# Designing an antibody Fv against a PepSY domain

The target is a PepSY domain-containing protein from Nitrobacteraceae: MKSLLLFVALVFALPSWASADTPGKDWMTAQQVTEKLRSLGYTEVRELEADDGHWEADVVKDGRIFEVHVDPHSGALTKNEPKH

The starting Fv, numbered sequentially along each chain: VH: DVQLQESGPSLVKPSQTLSLTCSVTGDSSSILFWSWIRKFPGNRLEYMGYVTFNGGADYNPSLKSRISITRDTSKNQYYLDLNSVTTEDTATYYCANLRTKYWGQGTLVTVSA VL: DIVLTQSPATLSVTPGNSVSLSCRASQSVGKYLHWYQQKSHESPRLLIKAASTLLSGIPSRFSGSGSGTDFTLSINSVETEDFGMYFCQQDAGFLYTFGGGTKLEIK

All structures and binding changes here are computed predictions, not experimental observations.

## CDR-H1 and neighboring loops

Would VH Ser28Pro/Ser29Arg change predicted binding relative to the starting design? Yes, it strengthens it, and this design becomes the parent, the best so far. Position 28 has no steady contact before or after. Ser29 grazes target Thr22 and Pro23, Arg29 only Pro23, and VH Leu32 loses target Ala30. These contacts do not explain the gain, and neither edit can be credited alone.

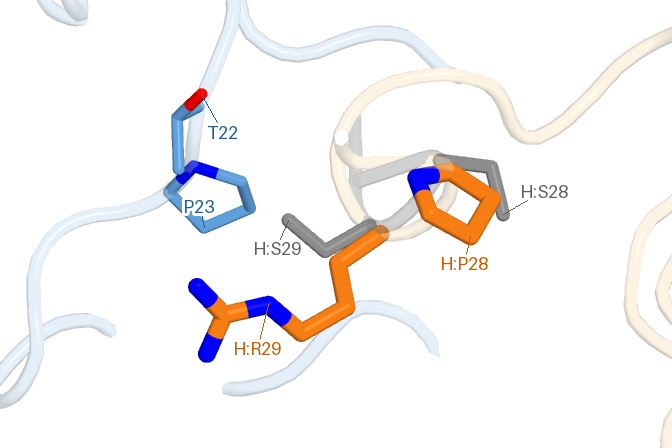
VH Ser28Pro/Ser29Arg near target Thr22 and Pro23, with old side chains gray, new ones orange and target residues blue. These views use one predicted model apiece and draw its polar contacts as dashes; only those that persist from model to model count as bonds in the text.

Would VH Leu32Ile bind better or worse than the parent? Worse, the model predicts. Like leucine, isoleucine rests against target Leu48 and Trp55, and it adds Ala30. VH Arg29 gains target Thr22, while VH Phe53 leaves target Leu48. The contacts give no clear cause, though branching close to the backbone may suit this spot poorly.

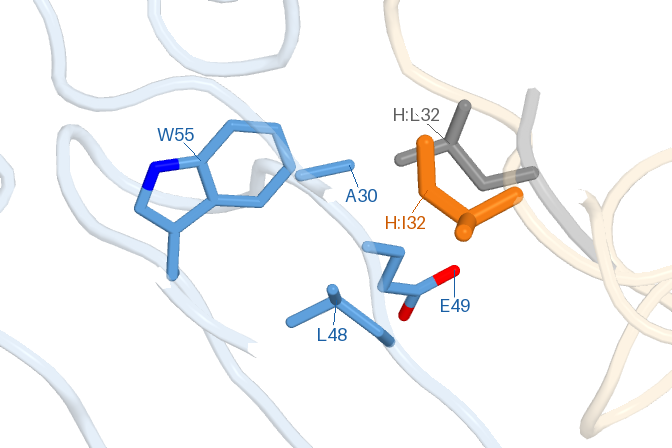
VH Leu32Ile with target Ala30, Leu48, Glu49 and Trp55.

If the parent acquires VH Ser30Glu/Arg99Ile, which way does predicted binding move? Sharply downward, with no reliable pose. In the parent, Ser30 brushes target Asp21, Thr22, Pro23 and Glu49, while Arg99 in CDR-H3 forms salt bridges with target Glu47 and Asp58 and lies against Glu49. Both edits make the binder more negative beside acidic residues, so either could be responsible.

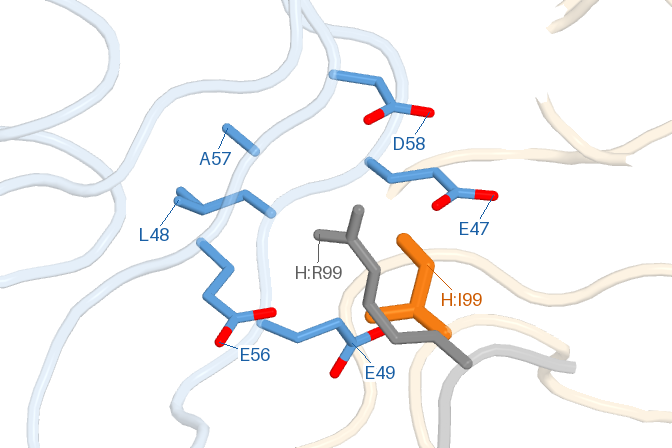
VH Arg99Ile, laid onto the parent's pose, with target Glu47, Glu49, Glu56 and Asp58.

Does predicted binding get worse or better with VH Arg99Ile alone? Far worse, again without a dependable pose, so this edit suffices for the collapse. Isoleucine cannot replace arginine's salt bridges, and it probably leaves the target's clustered carboxylates without a partner.

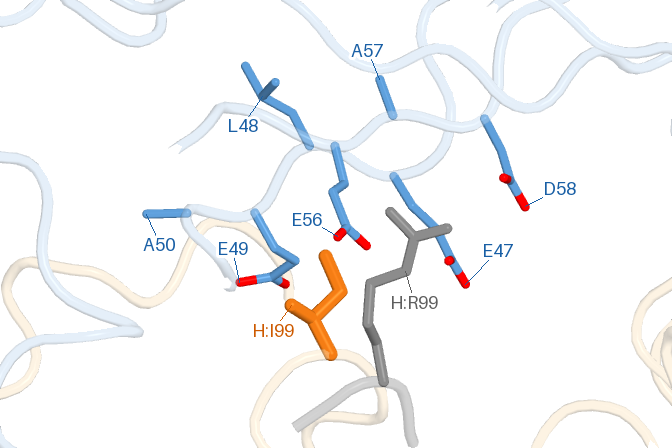
VH Arg99Ile alone, laid onto the parent's pose, with target Glu47, Glu49, Glu56 and Asp58.

Does VH Leu32Ser/Phe33Lys hold the target as well as the parent does? No, its modelled hold is weaker. Ser32 keeps target Leu48 but loses Trp55. Lys33 lies against target Glu47, as phenylalanine did, adding a salt bridge to it and a hydrogen bond to the Arg46 backbone. Lost hydrophobic packing may outweigh these polar gains, but the edits are not tested separately.

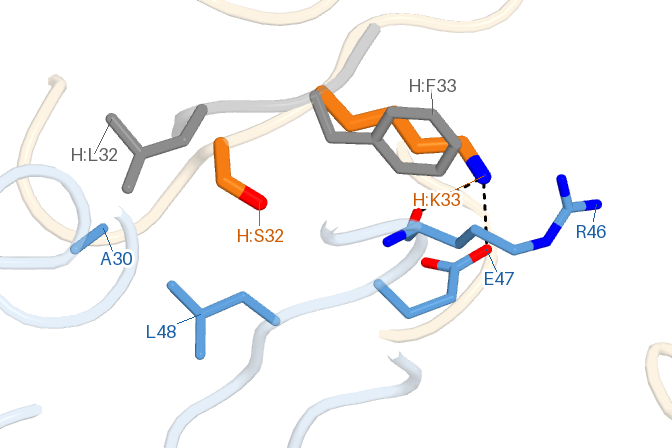
VH Leu32Ser/Phe33Lys, with the parent laid onto the new pose, near target Ala30, Arg46, Glu47 and Leu48.

Would VH Leu32Tyr bind any differently from the parent? No, the prediction is essentially unchanged, and the parent keeps leucine. Tyrosine retains target Leu48 and Trp55 and also reaches Ala30. This hydrophobic patch seems to have room for a ring without rewarding it.

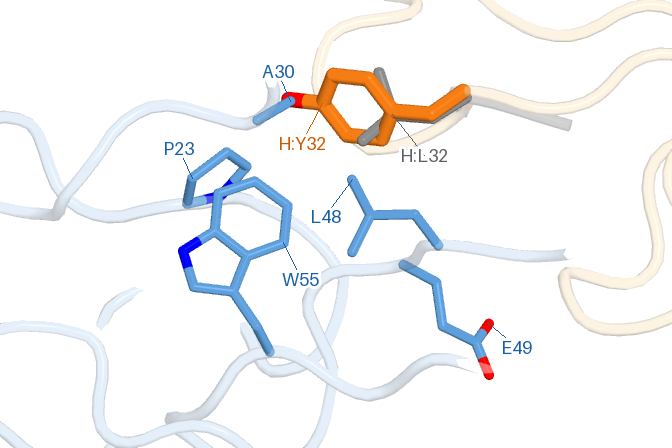
VH Leu32Tyr with target Ala30, Leu48 and Trp55.

Would VH Leu32Tyr with VL Ala92Leu bind better or worse? Much worse, by prediction. Tyr32 makes the same contacts as when it was neutral alone, which points to Leu92 in CDR-L3. Alanine there only skims target Ile65, Lys83 and His84, whereas leucine presses against Lys83 and His84. The extra bulk may crowd the target's C-terminal end.

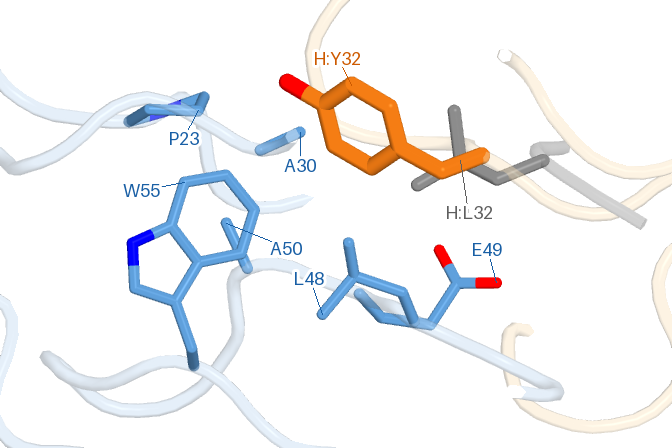
VH Leu32Tyr in the paired design, with target Ala30, Leu48 and Trp55.

## CDR-H2 and the VL loops

If the parent acquires VH Phe53Trp with VL Phe94Ser, where does predicted binding go? Steeply down, and the model finds no convincing pose. In the parent, VH Phe53 sits against target Ala30, Gln31 and Leu48. VL Phe94 covers target Val60, Gly63 and Ile65, and its backbone hydrogen-bonds to Arg46. Tryptophan may be too large, or serine may leave a hydrophobic patch bare, but the pair cannot tell us which.

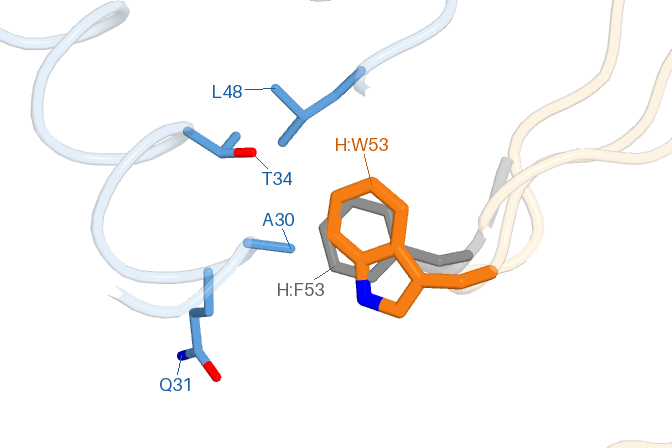
VH Phe53Trp with target Ala30, Gln31, Thr34 and Leu48.

Is VL Tyr32His expected to make binding worse or better? Worse. This CDR-L1 tyrosine hydrogen-bonds to target Glu67 and lies against both Glu67 and Lys83. Histidine keeps only Lys83, probably because it is too short to reach the glutamate.

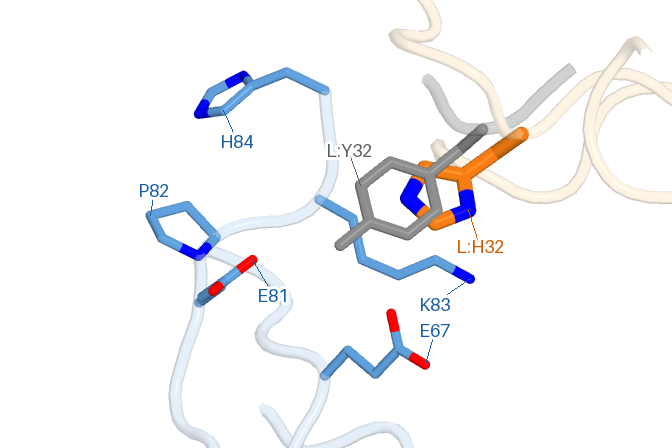
VL Tyr32His with target Glu67, Lys83 and His84.

Does VL Tyr32Arg hold on as well as the parent? No, its predicted grip is far weaker. Arginine touches target Glu67 and Lys83 and forms a salt bridge with Glu67. However, VL Asp91 loses its salt bridge to target Lys83, even as it escapes the like charges of target Glu47 and Asp58. A positive charge beside Lys83 may disturb an arrangement that neutral tyrosine supports.

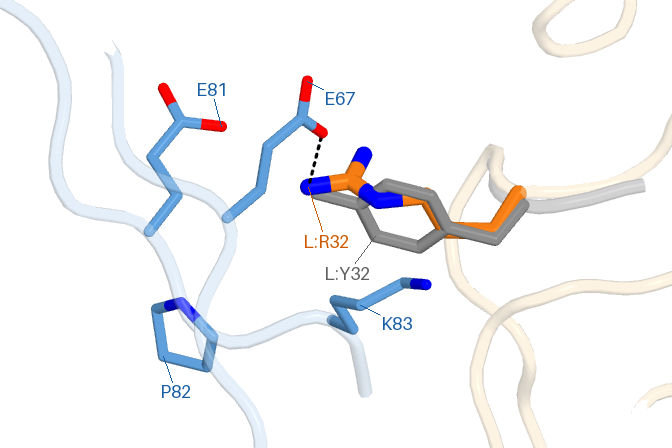
VL Tyr32Arg with target Glu67, Pro82 and Lys83.

Would VH Asp58Gly alter binding? Essentially not, in the model, and the edit is not kept. This CDR-H2 aspartate sits near the like charge of target Glu44, while glycine makes no lasting contact. Any repulsion may be mild, or its relief may be offset by a more flexible backbone.

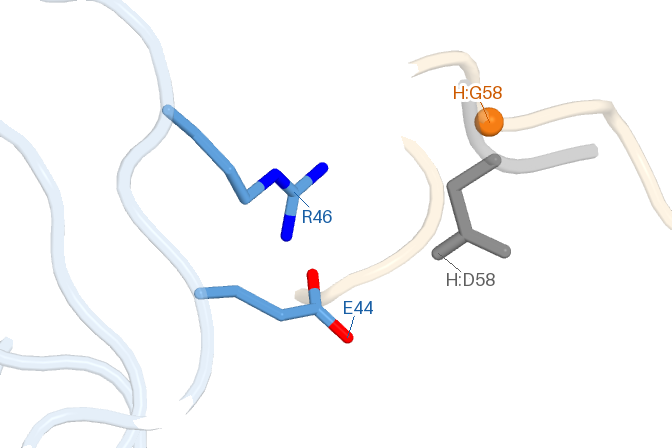
VH Asp58Gly with target Glu44 and Arg46.

## CDR-H3 and the surrounding loops

Would VH Arg99Lys bind better or worse? Neither; it is predicted to match the parent, which keeps arginine. Lysine preserves the salt bridges to target Glu47 and Asp58 and lies against Glu47 and Glu49, though it comes near the like charge of target Lys83. Set beside the isoleucine result, this suggests that position 99 needs a positive charge on a long side chain.

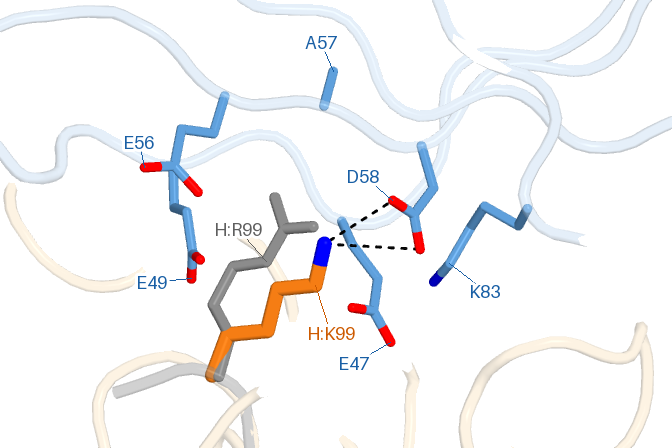
VH Arg99Lys with target Glu47, Glu49, Asp58 and Lys83.

If the parent acquires VH Phe53Tyr with VL Lys31Asn, which way does predicted binding move? Downward. Tyr53 stays against target Ala30 and hydrogen-bonds to its backbone and to Thr34, but gives up Gln31 and Leu48. VL Asn31 removes a like charge near target Lys79 and makes no stable contact. Both changes look helpful on paper, and the loss cannot be assigned to either alone.

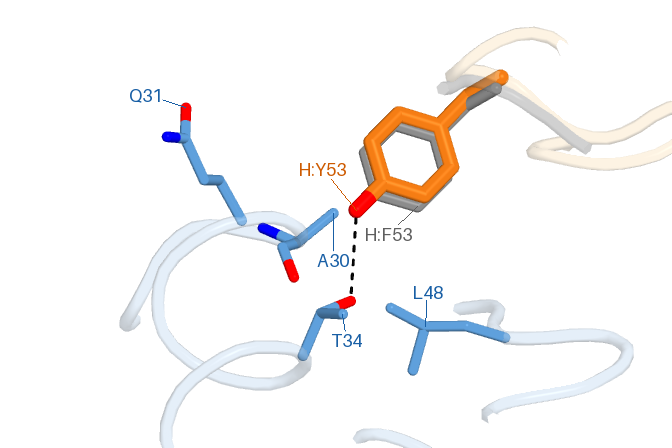
VH Phe53Tyr with target Ala30, Gln31, Thr34 and Leu48.

Does predicted binding get worse or better with VH Leu98Arg? Better, and this design becomes the parent. Leucine has no steady contact, whereas arginine lies against target Glu47 and hydrogen-bonds to the backbone of target Arg46, despite their like charges. VH Ser30 gains a hydrogen bond to target Thr22, VH Leu32 regains Ala30, and VH Phe33 reaches Val45. Meanwhile, VH Phe53 leaves target Leu48 and VL Tyr96 loses its hydrogen bond to Glu47. Arginine probably helps by gripping the target strand and reseating CDR-H1.

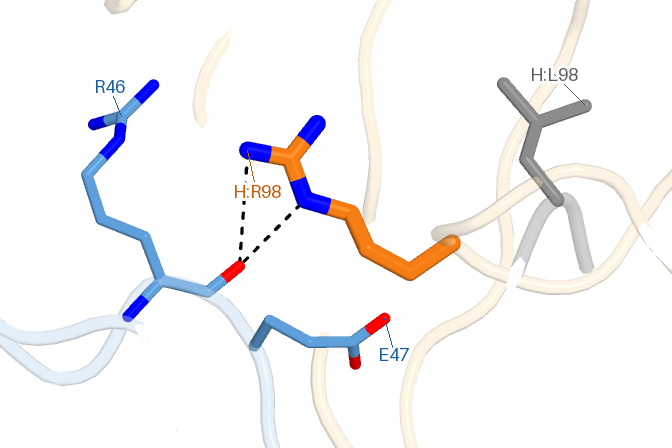
VH Leu98Arg, with the earlier binder laid onto the new pose, near target Arg46 and Glu47.

Does VH Arg98Tyr hold the target as well as this new parent? No, it is predicted to hold less well. Tyrosine lies against target Glu49, abandoning Arg46 and Glu47, and the recent gains at VH Ser30, Leu32 and Phe33 disappear. VH Tyr50 now hydrogen-bonds to the target Arg46 backbone and VL Tyr96 to Glu47, but these apparently cannot replace arginine's reach and charge.

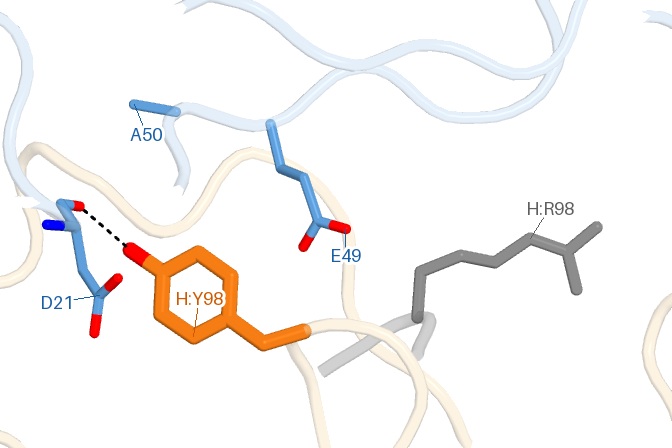
VH Arg98Tyr, with the parent laid onto the new pose, near target Asp21, Glu49 and Ala50.

Would VH Asn54Asp/Arg98Leu bind any differently? Yes, far more weakly in the model. Leu98 again makes no lasting contact, and the same CDR-H1 gains vanish, although the VH Leu32 and Phe33 backbones now hydrogen-bond to target Glu49. Asn54 grazes target Gln31 and Thr34, while Asp54 grazes Thr34 and Arg38. Undoing the helpful arginine probably explains part of the drop, and aspartate may add to it.

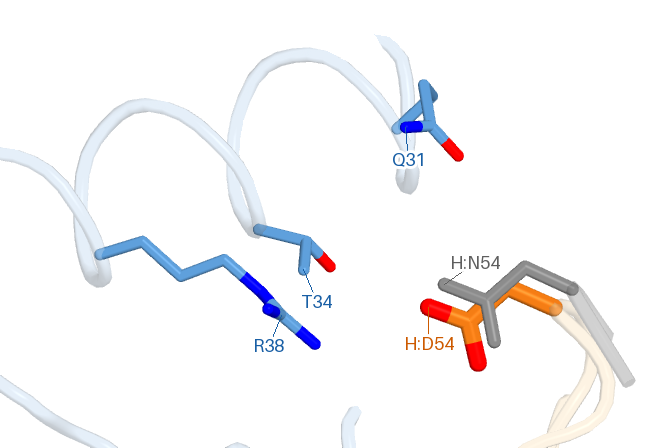
VH Asn54Asp with target Gln31, Thr34 and Arg38.

Would VH Pro28Ser with VL Leu95Asn bind better or worse? Worse, the model predicts. Neither position contacts the target steadily before or after, yet VH Ser30 loses its hydrogen bond to target Thr22 and VH Phe33 leaves Val45. An indirect effect on loop shape is plausible, though it cannot be traced to one edit.

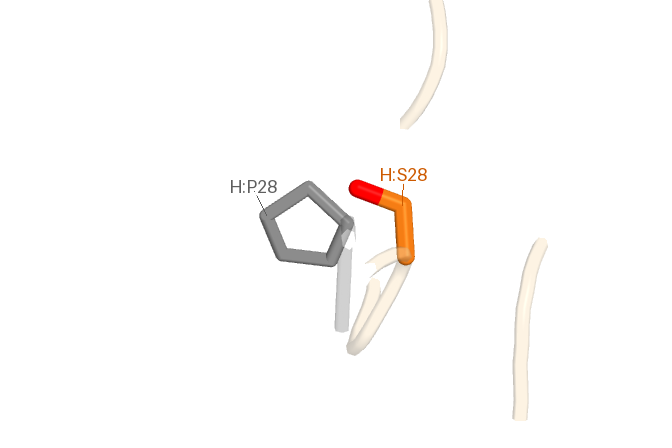
VH Pro28Ser, with no target residue close enough to be drawn.

## What this target wants

The best design carries VH Ser28Pro/Ser29Arg/Leu98Arg and is predicted to bind far better than the start: VH: DVQLQESGPSLVKPSQTLSLTCSVTGDPRSILFWSWIRKFPGNRLEYMGYVTFNGGADYNPSLKSRISITRDTSKNQYYLDLNSVTTEDTATYYCANRRTKYWGQGTLVTVSA VL: DIVLTQSPATLSVTPGNSVSLSCRASQSVGKYLHWYQQKSHESPRLLIKAASTLLSGIPSRFSGSGSGTDFTLSINSVETEDFGMYFCQQDAGFLYTFGGGTKLEIK

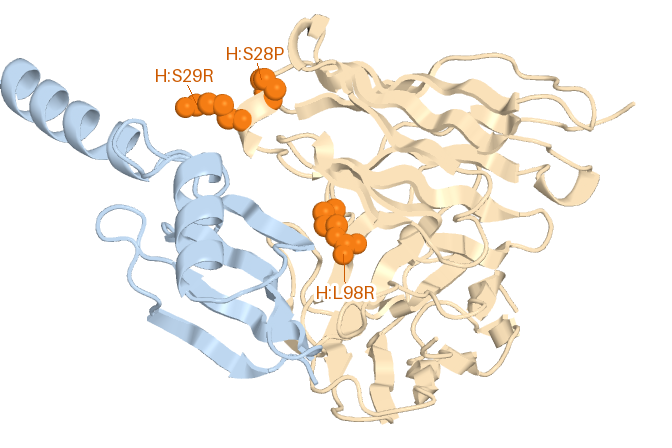
The final complex, with the target pale blue, the binder pale orange and side chains that differ from the start as orange spheres.

The predictions favor positive charge in CDR-H3, facing the target's acidic strands. VH 99 takes arginine or lysine, and in the final model its arginine forms salt bridges with target Glu47, Glu49, Glu56 and Asp58. At VH 98, arginine beats leucine and tyrosine, reaching target Glu47 and the Arg46 backbone.

Around this center, they favor keeping hydrophobic packing: leucine or tyrosine at VH 32 against target Ala30, Leu48 and Trp55. The phenylalanines at VH 33, VH 53 and VL 94 also line the modelled interface, though each is changed only alongside another edit. Near target Glu67 and Lys83, the model prefers tyrosine at VL 32, an intact salt bridge from VL Asp91 and probably a small residue at VL 92. VH Pro28 and Arg29 are worth keeping together despite their scant contact.

The predictions argue against isoleucine at VH 99 or VH 32, histidine or arginine at VL 32, and added bulk at VL 92. They also caution against judging an edit by a new salt bridge or hydrogen bond alone, since several designs gain one and are still predicted to bind more weakly.